# Computed effects of replacements in a minibinder against a DUF1874 domain-containing protein

The target is a DUF1874 domain-containing protein from Katanobacteria. The structures and the binding outcomes below are all model predictions, not measurements, and experiments could disagree with them.

Target sequence: MEDKMATTFVGLALADGMFSETATATRRPLTVEEAKNLVEGGVESCCNPSHRTTLDALQQKFGIVVPIPEKAPFVKLTSGDCLIVLSARFPRRLNEGETWNADDVAKAEFKFGLWEIN

Starting binder sequence, the first reference: SSTTLTKEGNKIVLESENGVKLVETIDDGYFKYIIYLVKNGEEEEVEESKEYKGLKTQAEYEDAQMDALFDFEELVEELDQQ

Computed backbone of the complex, before any changes:
């Protein structure tokens, strides 16, 4: 019954593959400092190299460092797991190979939350 | 706030207990979302995204999904503060 270790993950979105057909989670908003502390406290990253420019923006603007695994992990969230979601909205879309410039980062909006899987 | 996530065909649906419902439609190269306020089982559309077209990579889909999640979270937080 209690043989699974709870894991805290960090990512940029709720990915389809993280969940079965139906899941329930509880979300609470995080301040910048709370998000930074949780990430520094030990997390498994759901990010991949294609997220680098967004993760660079988070580091530059807030000092939040999210690791990028060598391979994109297949993550399935189960009861007791937590996911830190670092939501961002940039003023435009990037073309392939493009990175956010300083103006993009300055105009970006960020919203951090902790999702606990029930 | 508690949120239920449900997969319905090519749709992903998030519904918070405080009455915010996000419906994402995902298709080949395509993404769109709509946000509803739900009261007594009745849905009122309050936001509709542009159509995201020509998506080719997982990262492009995830970027579009970030927009949807951002708007969903914002409205959930607004309702929690009322």
């Amino acid at each position: 019954m209690e043989d699974k270790m709870a894991t805290t993950f960090v990512g940029l979105a709720l990915a389809d593959g993280m969940f079965s057909e139906t899941a329930t989670a509880t979300r609470r908003p995080l301040t910048v400092e709370e998000a930074k502390n949780l990430v520094e406290g030990g997390v498994e990253s759901c990010c991949n190299p294609s997220h680098r420019t967004t993760l660079d923006a988070l580091q530059q603007k807030f000092g939040i460092v999210v690791p990028i695994p060598e391979k994109a992990p297949f993550v399935k969230l189960t009861s007791g797991d937590c996911l830190i979601v670092l939501s961002a909205r940039f003023p435009r879309r990037l073309n392939e190979g493009e990175t956010w410039n300083a103006d993009d980062v300055a105009k970006a909006e960020f919203k951090f939350g902790l999702w606990e899987i029930n | 706030s508690s949120t239920t996530l449900t997969k319905e065909g090519n749709k992903i649906v998030l519904e918070s207990e405080n009455g915010v419902k996000l419906v994402e439609t995902i298709d080949d190269g395509y993404f769109k979302y709509i946000i509803y306020l739900v009261k007594n089982g009745e849905e009122e559309e309050v936001e509709e995204s542009k159509e995201y077209k020509g998506l080719k990579t997982q990262a492009e889909y995830e970027d579009a999904q970030m927009d949807a999640l951002f708007d969903f979270e914002e409205l959930v937080e607004e309702l929690d503060q009322q």

## Threonine 3 to isoleucine, aspartate 27 to methionine

When threonine 3 to isoleucine and aspartate 27 to methionine are introduced together into the reference, predicted binding to the target improves. Residue 3 lies on the binder's first strand. Thr3 pairs through its backbone with the target's Ala25 and packs on the target's Trp115. Ile3 keeps both contacts and also packs on the target's Arg27. A larger, greasier side chain probably suits this spot beside Trp115. Residue 27, on the third strand, has no steady target contact before or after, so its share is unclear. Both replacements enter the reference.

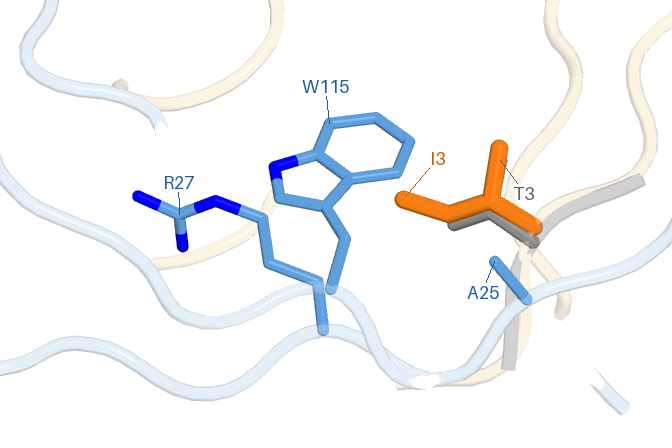
Threonine 3 to isoleucine, with the old side chain in gray, the new one in orange and the target's Ala25, Arg27 and Trp115 in blue. Throughout, dashed lines are the polar contacts of just the one model drawn; the description keeps to bonds found in a majority of the models.

## Lysine 7 to leucine, leucine 69 to phenylalanine, glutamate 77 to phenylalanine

Per the model, the combination of lysine 7 to leucine, leucine 69 to phenylalanine and glutamate 77 to phenylalanine appears to compromise binding severely. On the first strand, Lys7 hydrogen-bonds to the backbone of the target's Asp16 and Phe19; Leu7 only packs on the target's Phe19, Ser20 and Glu21. On the helix, Glu77 forms salt bridges with the target's Arg27 and Lys111, and Phe77 keeps only packing on Pro29. Phe69 still packs on the target's Leu14 and Trp115. The loss of two charged side chains that face opposite charges is a likely reason, though the three effects cannot be separated. The reference is unchanged.

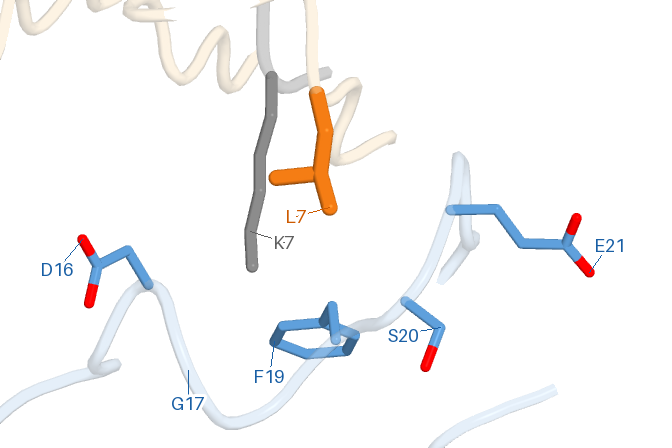
Lysine 7 to leucine, shown with the target's Asp16, Gly17, Phe19, Ser20 and Glu21.

## Lysine 7 to threonine, leucine 14 to glutamine, leucine 69 to proline

Introduced into the binder, lysine 7 to threonine, leucine 14 to glutamine and leucine 69 to proline give a predicted affinity that is compromised. Thr7 keeps the backbone pairing with the target's Glu21 but loses the side-chain contacts with Asp16 and Phe19. Residue 14, on the second strand, grazes the target's Leu14 and Trp115 either way. On the helix, Leu69 packs on the target's Ala13, Leu14 and Trp115, whereas Pro69 only brushes Ser87. Thr7 is probably too short, and uncharged, to replace the lysine, but Pro69 may matter as much. The reference stands.

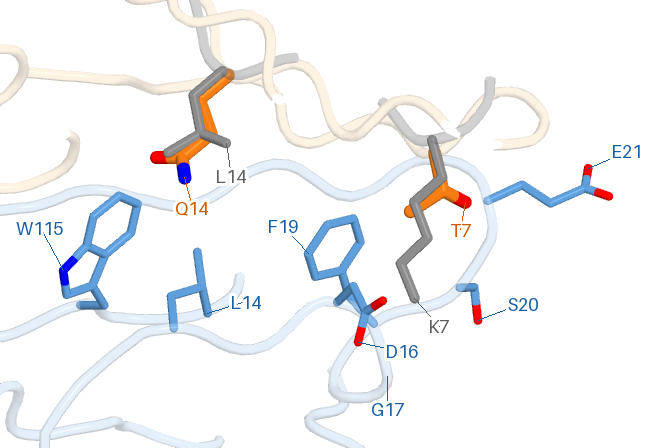
Lysine 7 to threonine and leucine 14 to glutamine, shown with the target's Leu14, Asp16, Gly17, Phe19, Ser20, Glu21 and Trp115.

## Leucine 5 to methionine, alanine 59 to glutamine

Annotation for leucine 5 to methionine with alanine 59 to glutamine: predicted to be affinity-reducing. Leu5, on the first strand, packs on the target's Phe19 and pairs with the backbone of Ala23. Met5 packs on Phe19 and Trp115, but its backbone pairs with Ala25 instead. The backbone pairings of Ser1 with the target's Arg27 and of Ile3 with Ala25 disappear. Residue 59, on the helix, touches the target's Ser50 only lightly in both cases. The disturbed strand pairing is a plausible cause, and a new salt bridge from the binder's Asp63 to the target's Arg93 does not make up for it. Neither replacement is kept.

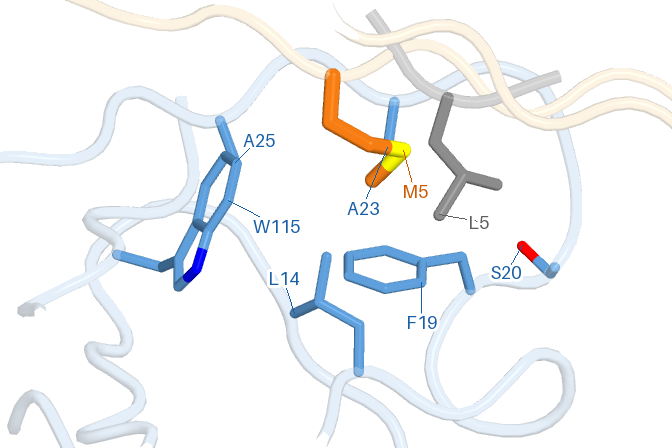
Leucine 5 to methionine, shown with the target's Leu14, Phe19, Ser20, Ala23, Ala25 and Trp115.

## Serine 1 to glutamine, lysine 56 to glutamate

Relative to the reference, serine 1 to glutamine with lysine 56 to glutamate does not appreciably alter the predicted association with the target. Residue 1 opens the first strand, and its backbone pairs with the target's Arg27 whichever side chain it carries. Residue 56 sits in a loop without steady target contact. A neutral outcome fits contacts that hardly change. The reference remains as it was.

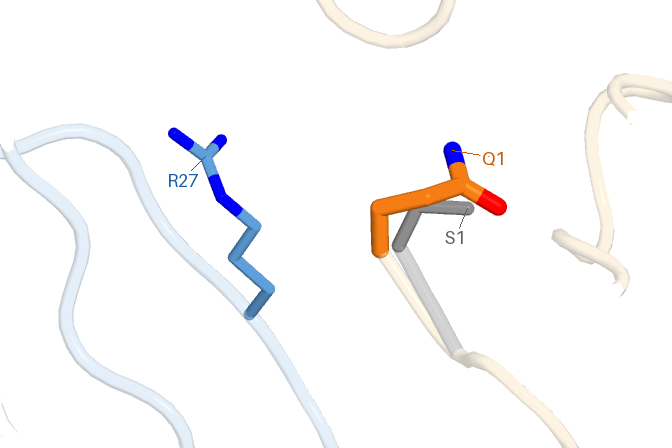
Serine 1 to glutamine, shown with the target's Arg27.

## Lysine 7 to arginine, glutamate 62 to phenylalanine, glutamate 74 to aspartate

When lysine 7 to arginine, glutamate 62 to phenylalanine and glutamate 74 to aspartate are introduced into the reference, predicted binding holds about steady. Arg7 forms a salt bridge with the target's Asp16 and keeps the backbone pairing with Glu21, though it loses contact with Phe19. On the helix, Glu62 hydrogen-bonds to the target's Asn48, Ser50 and His51, while Phe62 packs on Leu12, Ala13 and His51. Asp74 exchanges a salt bridge with the target's Arg89 for one with Lys111. Each lost contact has a rough substitute, and arginine preserves the positive charge at position 7. The reference does not change.

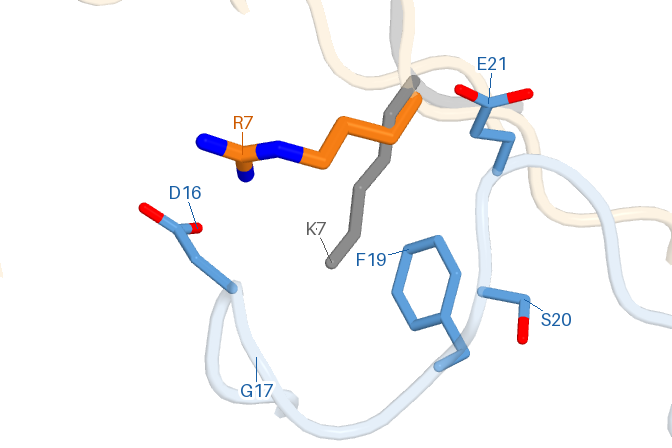
Lysine 7 to arginine, shown with the target's Asp16, Gly17, Phe19, Ser20 and Glu21.

## Serine 2 to threonine, leucine 69 to phenylalanine

Per the model, serine 2 to threonine with leucine 69 to phenylalanine appears to be roughly neutral for binding. Residue 2, on the first strand, makes only light contact with the target in either form. Phe69 leaves the target's Ala13, Leu14 and Trp115 and packs on Arg27, Ser87 and Lys111. The binder as a whole shifts on the target, and its first strand pairs differently: Ile3 now pairs with the target's Arg27, and Leu5 with Ala25. The bulkier aromatic ring may prompt the shift. The reference is retained.

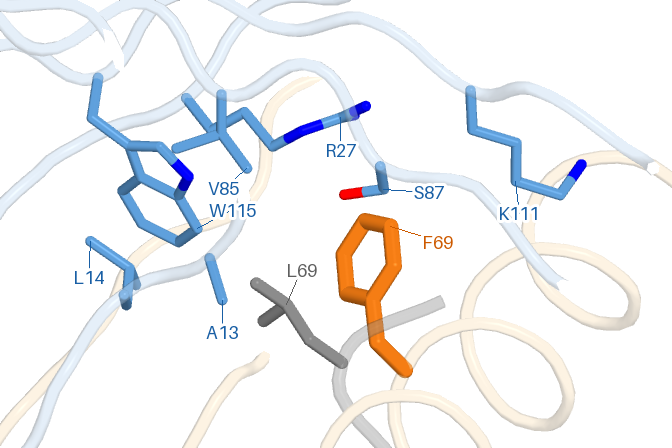
Leucine 69 to phenylalanine, shown with the target's Ala13, Leu14, Arg27, Val85, Ser87, Lys111 and Trp115.

## Tyrosine 52 to glutamate, phenylalanine 70 to lysine

Introduced into the binder, tyrosine 52 to glutamate and phenylalanine 70 to lysine give a predicted affinity that is badly compromised. On the sixth strand, Tyr52 hydrogen-bonds to and packs on the target's Arg93, and Glu52 replaces the hydrogen bond with a salt bridge. On the helix, Phe70 packs on the target's Ser87, Ala88, Arg89, Glu109, Phe110 and Lys111. Lys70 keeps most of that packing and gains a salt bridge with Glu109. The new salt bridges do not rescue the mutant, perhaps because Lys70 brings positive charge close to Arg89 and Lys111. The reference stays in place.

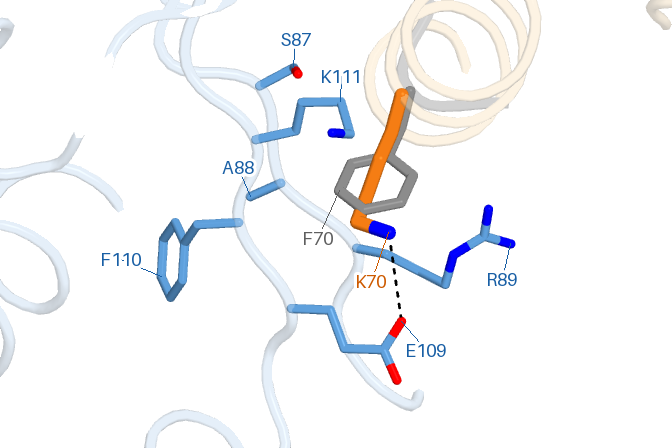
Phenylalanine 70 to lysine, shown with the target's Ser87, Ala88, Arg89, Glu109, Phe110 and Lys111.

## Tyrosine 52 to proline, glutamate 73 to proline

Annotation for tyrosine 52 to proline with glutamate 73 to proline: expected to be affinity-reducing. Pro52 loses all steady contact with the target's Arg93. On the helix, Glu73 forms a salt bridge with the target's Arg27 and hydrogen bonds to Ser87 and Trp115, but Pro73 only packs on Arg27. Proline has neither the charge nor the polar side chain for those bonds, a likely contributor, although the loss at position 52 may count too. The reference is kept.

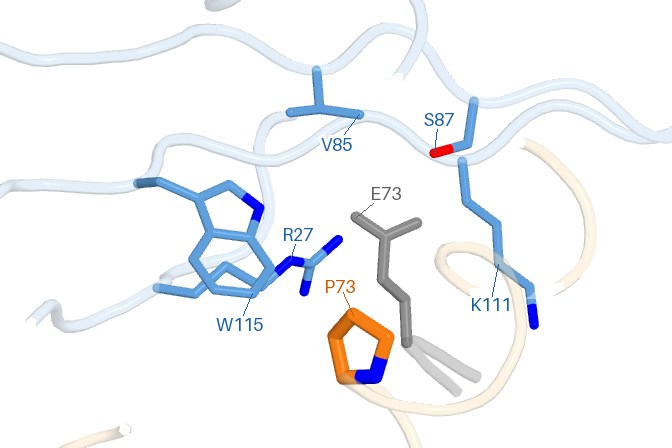
Glutamate 73 to proline, shown with the target's Arg27, Val85, Ser87, Lys111 and Trp115.

## Serine 2 to aspartate, phenylalanine 70 to tyrosine, glutamate 77 to phenylalanine

Relative to the reference, the trio of serine 2 to aspartate, phenylalanine 70 to tyrosine and glutamate 77 to phenylalanine greatly weakens the predicted association with the target. Asp2 gains a hydrogen bond to the target's Thr26. Tyr70 keeps most of the packing of Phe70 and adds a hydrogen bond to Glu109. Phe77, in contrast, has no steady target contact, so both salt bridges of Glu77, with Arg27 and Lys111, are gone. That lost charge pairing is the clearest deficit, though the trio is tested only as a set. The reference is unaltered.

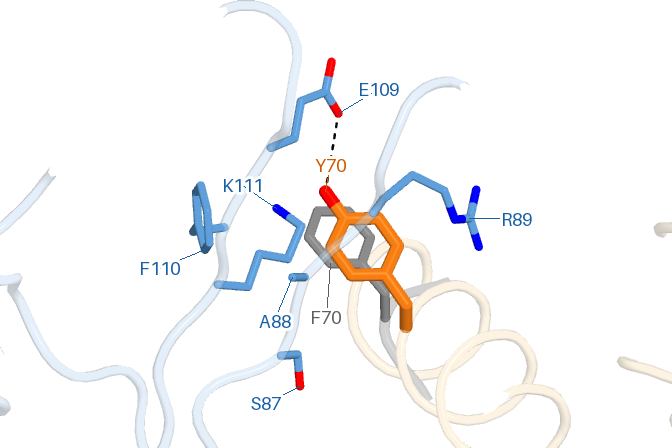
Phenylalanine 70 to tyrosine, shown with the target's Ser87, Ala88, Arg89, Glu109, Phe110 and Lys111.

## Isoleucine 3 to valine, isoleucine 26 to leucine, phenylalanine 70 to tyrosine

When isoleucine 3 to valine, isoleucine 26 to leucine and phenylalanine 70 to tyrosine are introduced into the reference, predicted binding stays about level. Val3 keeps its backbone pairing with the target's Ala25 and its packing on Trp115, losing only the packing on Arg27. Residue 26, on the third strand, has no steady target contact. Tyr70 retains every packing contact of Phe70 and adds a hydrogen bond to the target's Glu109. Similar size at position 3 and a preserved aromatic ring at position 70 fit this result. The reference carries on unchanged.

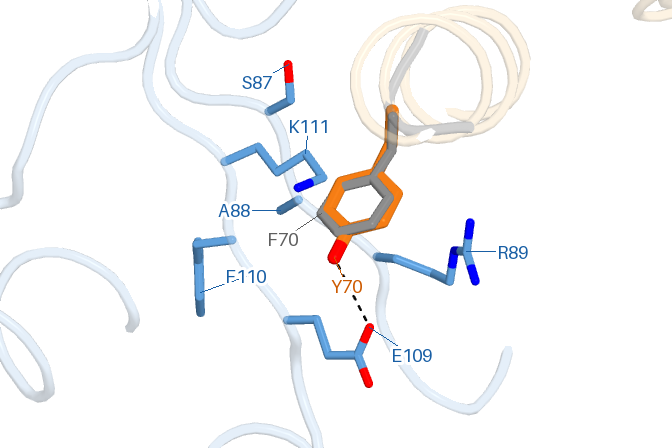
Phenylalanine 70 to tyrosine in the mutant with valine 3, shown with the target's Ser87, Ala88, Arg89, Glu109, Phe110 and Lys111.

## Serine 1 to glutamine, serine 2 to glutamate, glutamine 65 to asparagine

Per the model, serine 1 to glutamine, serine 2 to glutamate and glutamine 65 to asparagine together appear to boost binding. Gln1 keeps the backbone pairing with the target's Arg27. Glu2 reaches a little further than Ser2, lightly touching the target's Thr24, Ala25, Thr26 and Asn118. On the helix, Gln65 has no steady contact, whereas the side chain of Asn65 hydrogen-bonds to the backbone of the target's Leu14. That new bond is the plainest gain, but the three contributions are not isolated. All three replacements join Ile3 and Met27 in the reference.

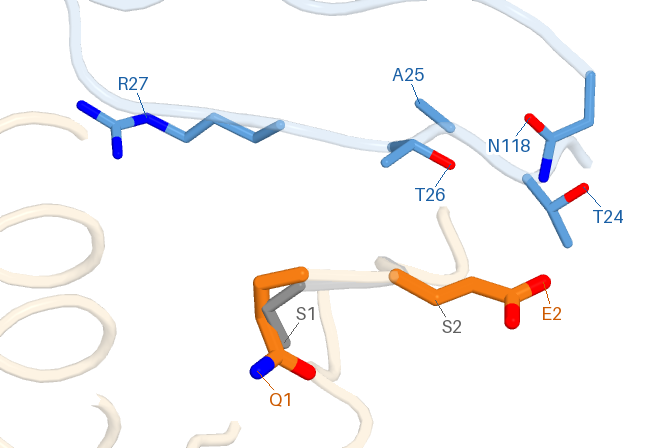
Serine 1 to glutamine and serine 2 to glutamate, shown with the target's Thr24, Ala25, Thr26, Arg27 and Asn118.

## Leucine 5 to histidine, phenylalanine 70 to leucine, glutamate 77 to lysine

Introduced into the binder, leucine 5 to histidine, phenylalanine 70 to leucine and glutamate 77 to lysine give a predicted affinity that is heavily compromised. His5 gives up packing on the target's Leu14, Ala23 and Thr24, and hydrogen-bonds to the backbone of Ser20 and Glu21. Leu70 loses contact with the target's Glu109 and Phe110. Lys77 has no salt bridge and sits close to the target's Lys111, a like charge. Repulsion there is a probable factor, among several changes that cannot be untangled. The reference is not updated.

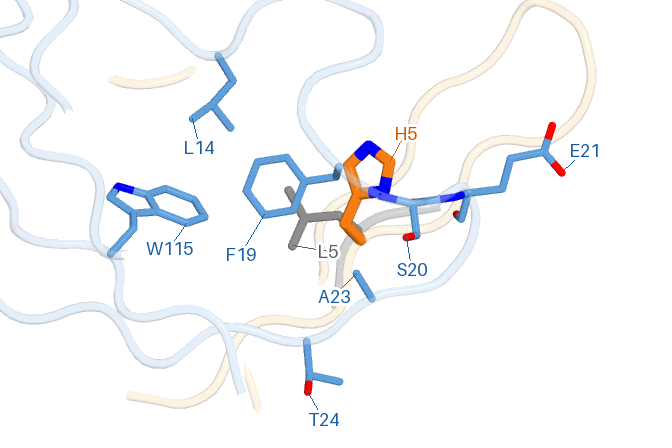
Leucine 5 to histidine, shown with the target's Leu14, Phe19, Ser20, Glu21, Ala23, Thr24 and Trp115.

## Glutamate 2 to glutamine, glutamate 77 to leucine

Annotation for glutamate 2 to glutamine with glutamate 77 to leucine: modelled as affinity-reducing. Gln2 touches the same target residues as Glu2, just as lightly. Leu77 only grazes the target's Pro29, losing the salt bridges with Arg27 and Lys111. The uncharged leucine at position 77 is the likelier cause, although the charge removed at position 2 may also play a part. The reference holds its place.

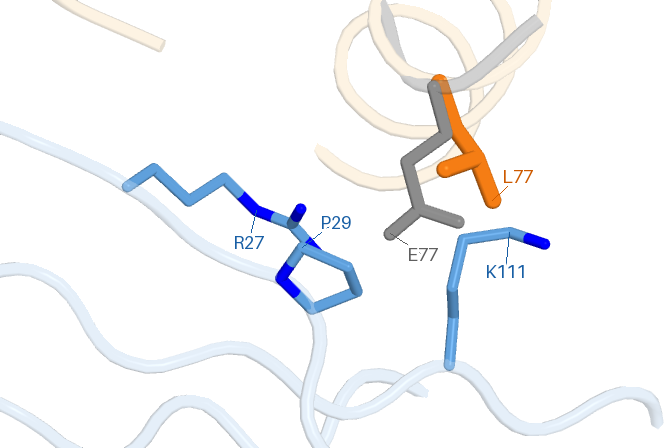
Glutamate 77 to leucine, shown with the target's Arg27, Pro29 and Lys111.

## Methionine 66 to proline, aspartate 67 to alanine, phenylalanine 70 to leucine

Relative to the reference, methionine 66 to proline, aspartate 67 to alanine and phenylalanine 70 to leucine together weaken the predicted association with the target. All three sit on the helix. Met66 packs on the target's Leu12, while Pro66 makes only light contacts. Ala67 packs on the target's Arg89 and gains a backbone hydrogen bond to it. Leu70 packs on the same target residues as Phe70. The contacts do not clearly explain the decline. The reference is left alone.

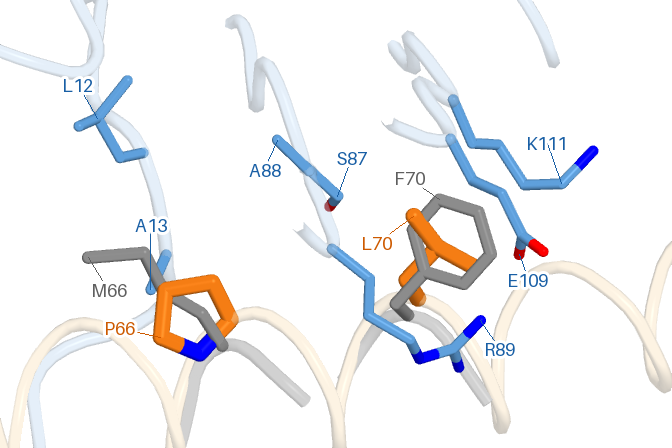
Methionine 66 to proline and phenylalanine 70 to leucine, shown with the target's Leu12, Ala13, Ser87, Ala88, Arg89, Glu109 and Lys111.

## Alanine 59 to lysine, glutamate 60 to arginine, phenylalanine 70 to methionine

When alanine 59 to lysine, glutamate 60 to arginine and phenylalanine 70 to methionine are introduced into the reference, predicted binding remains about the same. All three are on the helix. Lys59 packs on the target's Ser50, and Arg60 lies near Arg93, a like charge. Met70 keeps the packing of Phe70 except on the target's Lys111. Methionine is also large and nonpolar, which may be why it is tolerated. The reference stays as it is.

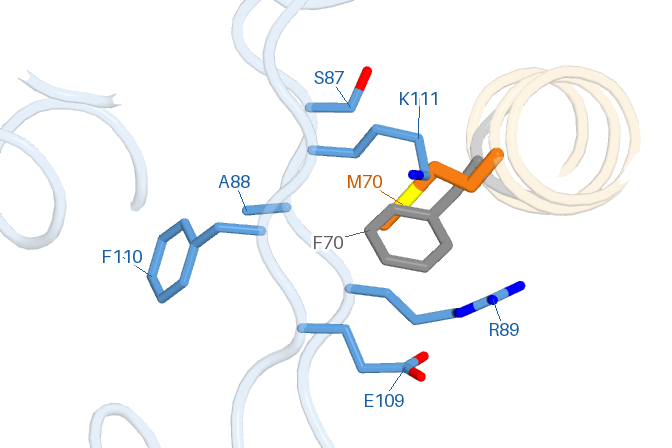
Phenylalanine 70 to methionine, shown with the target's Ser87, Ala88, Arg89, Glu109, Phe110 and Lys111.

## The overall best design

The best design carries Gln1, Glu2, Ile3, Met27 and Asn65, and is predicted to bind far better than the starting binder.

Final binder sequence: QEITLTKEGNKIVLESENGVKLVETIMDGYFKYIIYLVKNGEEEEVEESKEYKGLKTQAEYEDANMDALFDFEELVEELDQQ

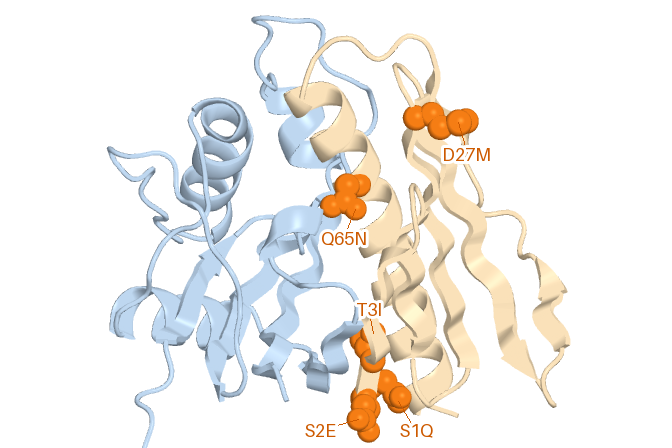
The whole final complex, with the target in pale blue, the binder in pale orange and the side chains that differ from the start as orange spheres.

## What this target wants from a binder

The predictions favor a first strand that pairs with the target's strand from Ala23 to Arg27. Position 3 suits a branched nonpolar side chain, isoleucine or valine, against the target's Trp115. Position 5 favors leucine; methionine and histidine appear only in weaker mutants, each with other replacements. Position 7 favors a long, positive side chain near the target's Asp16: arginine is tolerated, while leucine and threonine occur only in weaker combinations.

On the helix, position 77 gives the most consistent signal. Glutamate faces the target's Arg27 and Lys111, and every mutant with phenylalanine, leucine or lysine there is predicted to be weaker, though never with that replacement alone. Glu73 makes similar polar contacts and is best kept. Position 70 wants a large side chain over the target's Ser87 to Lys111 surface: phenylalanine, tyrosine and methionine are compatible with good predicted binding, while lysine and leucine appear only in weaker mutants. Leucine serves well at position 69, where phenylalanine has mixed results. Asparagine at 65 is worth keeping for its bond to the target's Leu14, although its own effect is not isolated.

The predictions advise against removing negative charge opposite the target's Arg27 and Lys111, and against proline on the helix, which occurs only in weaker combinations. New contacts alone are a poor guide, since several weaker mutants gain salt bridges or hydrogen bonds.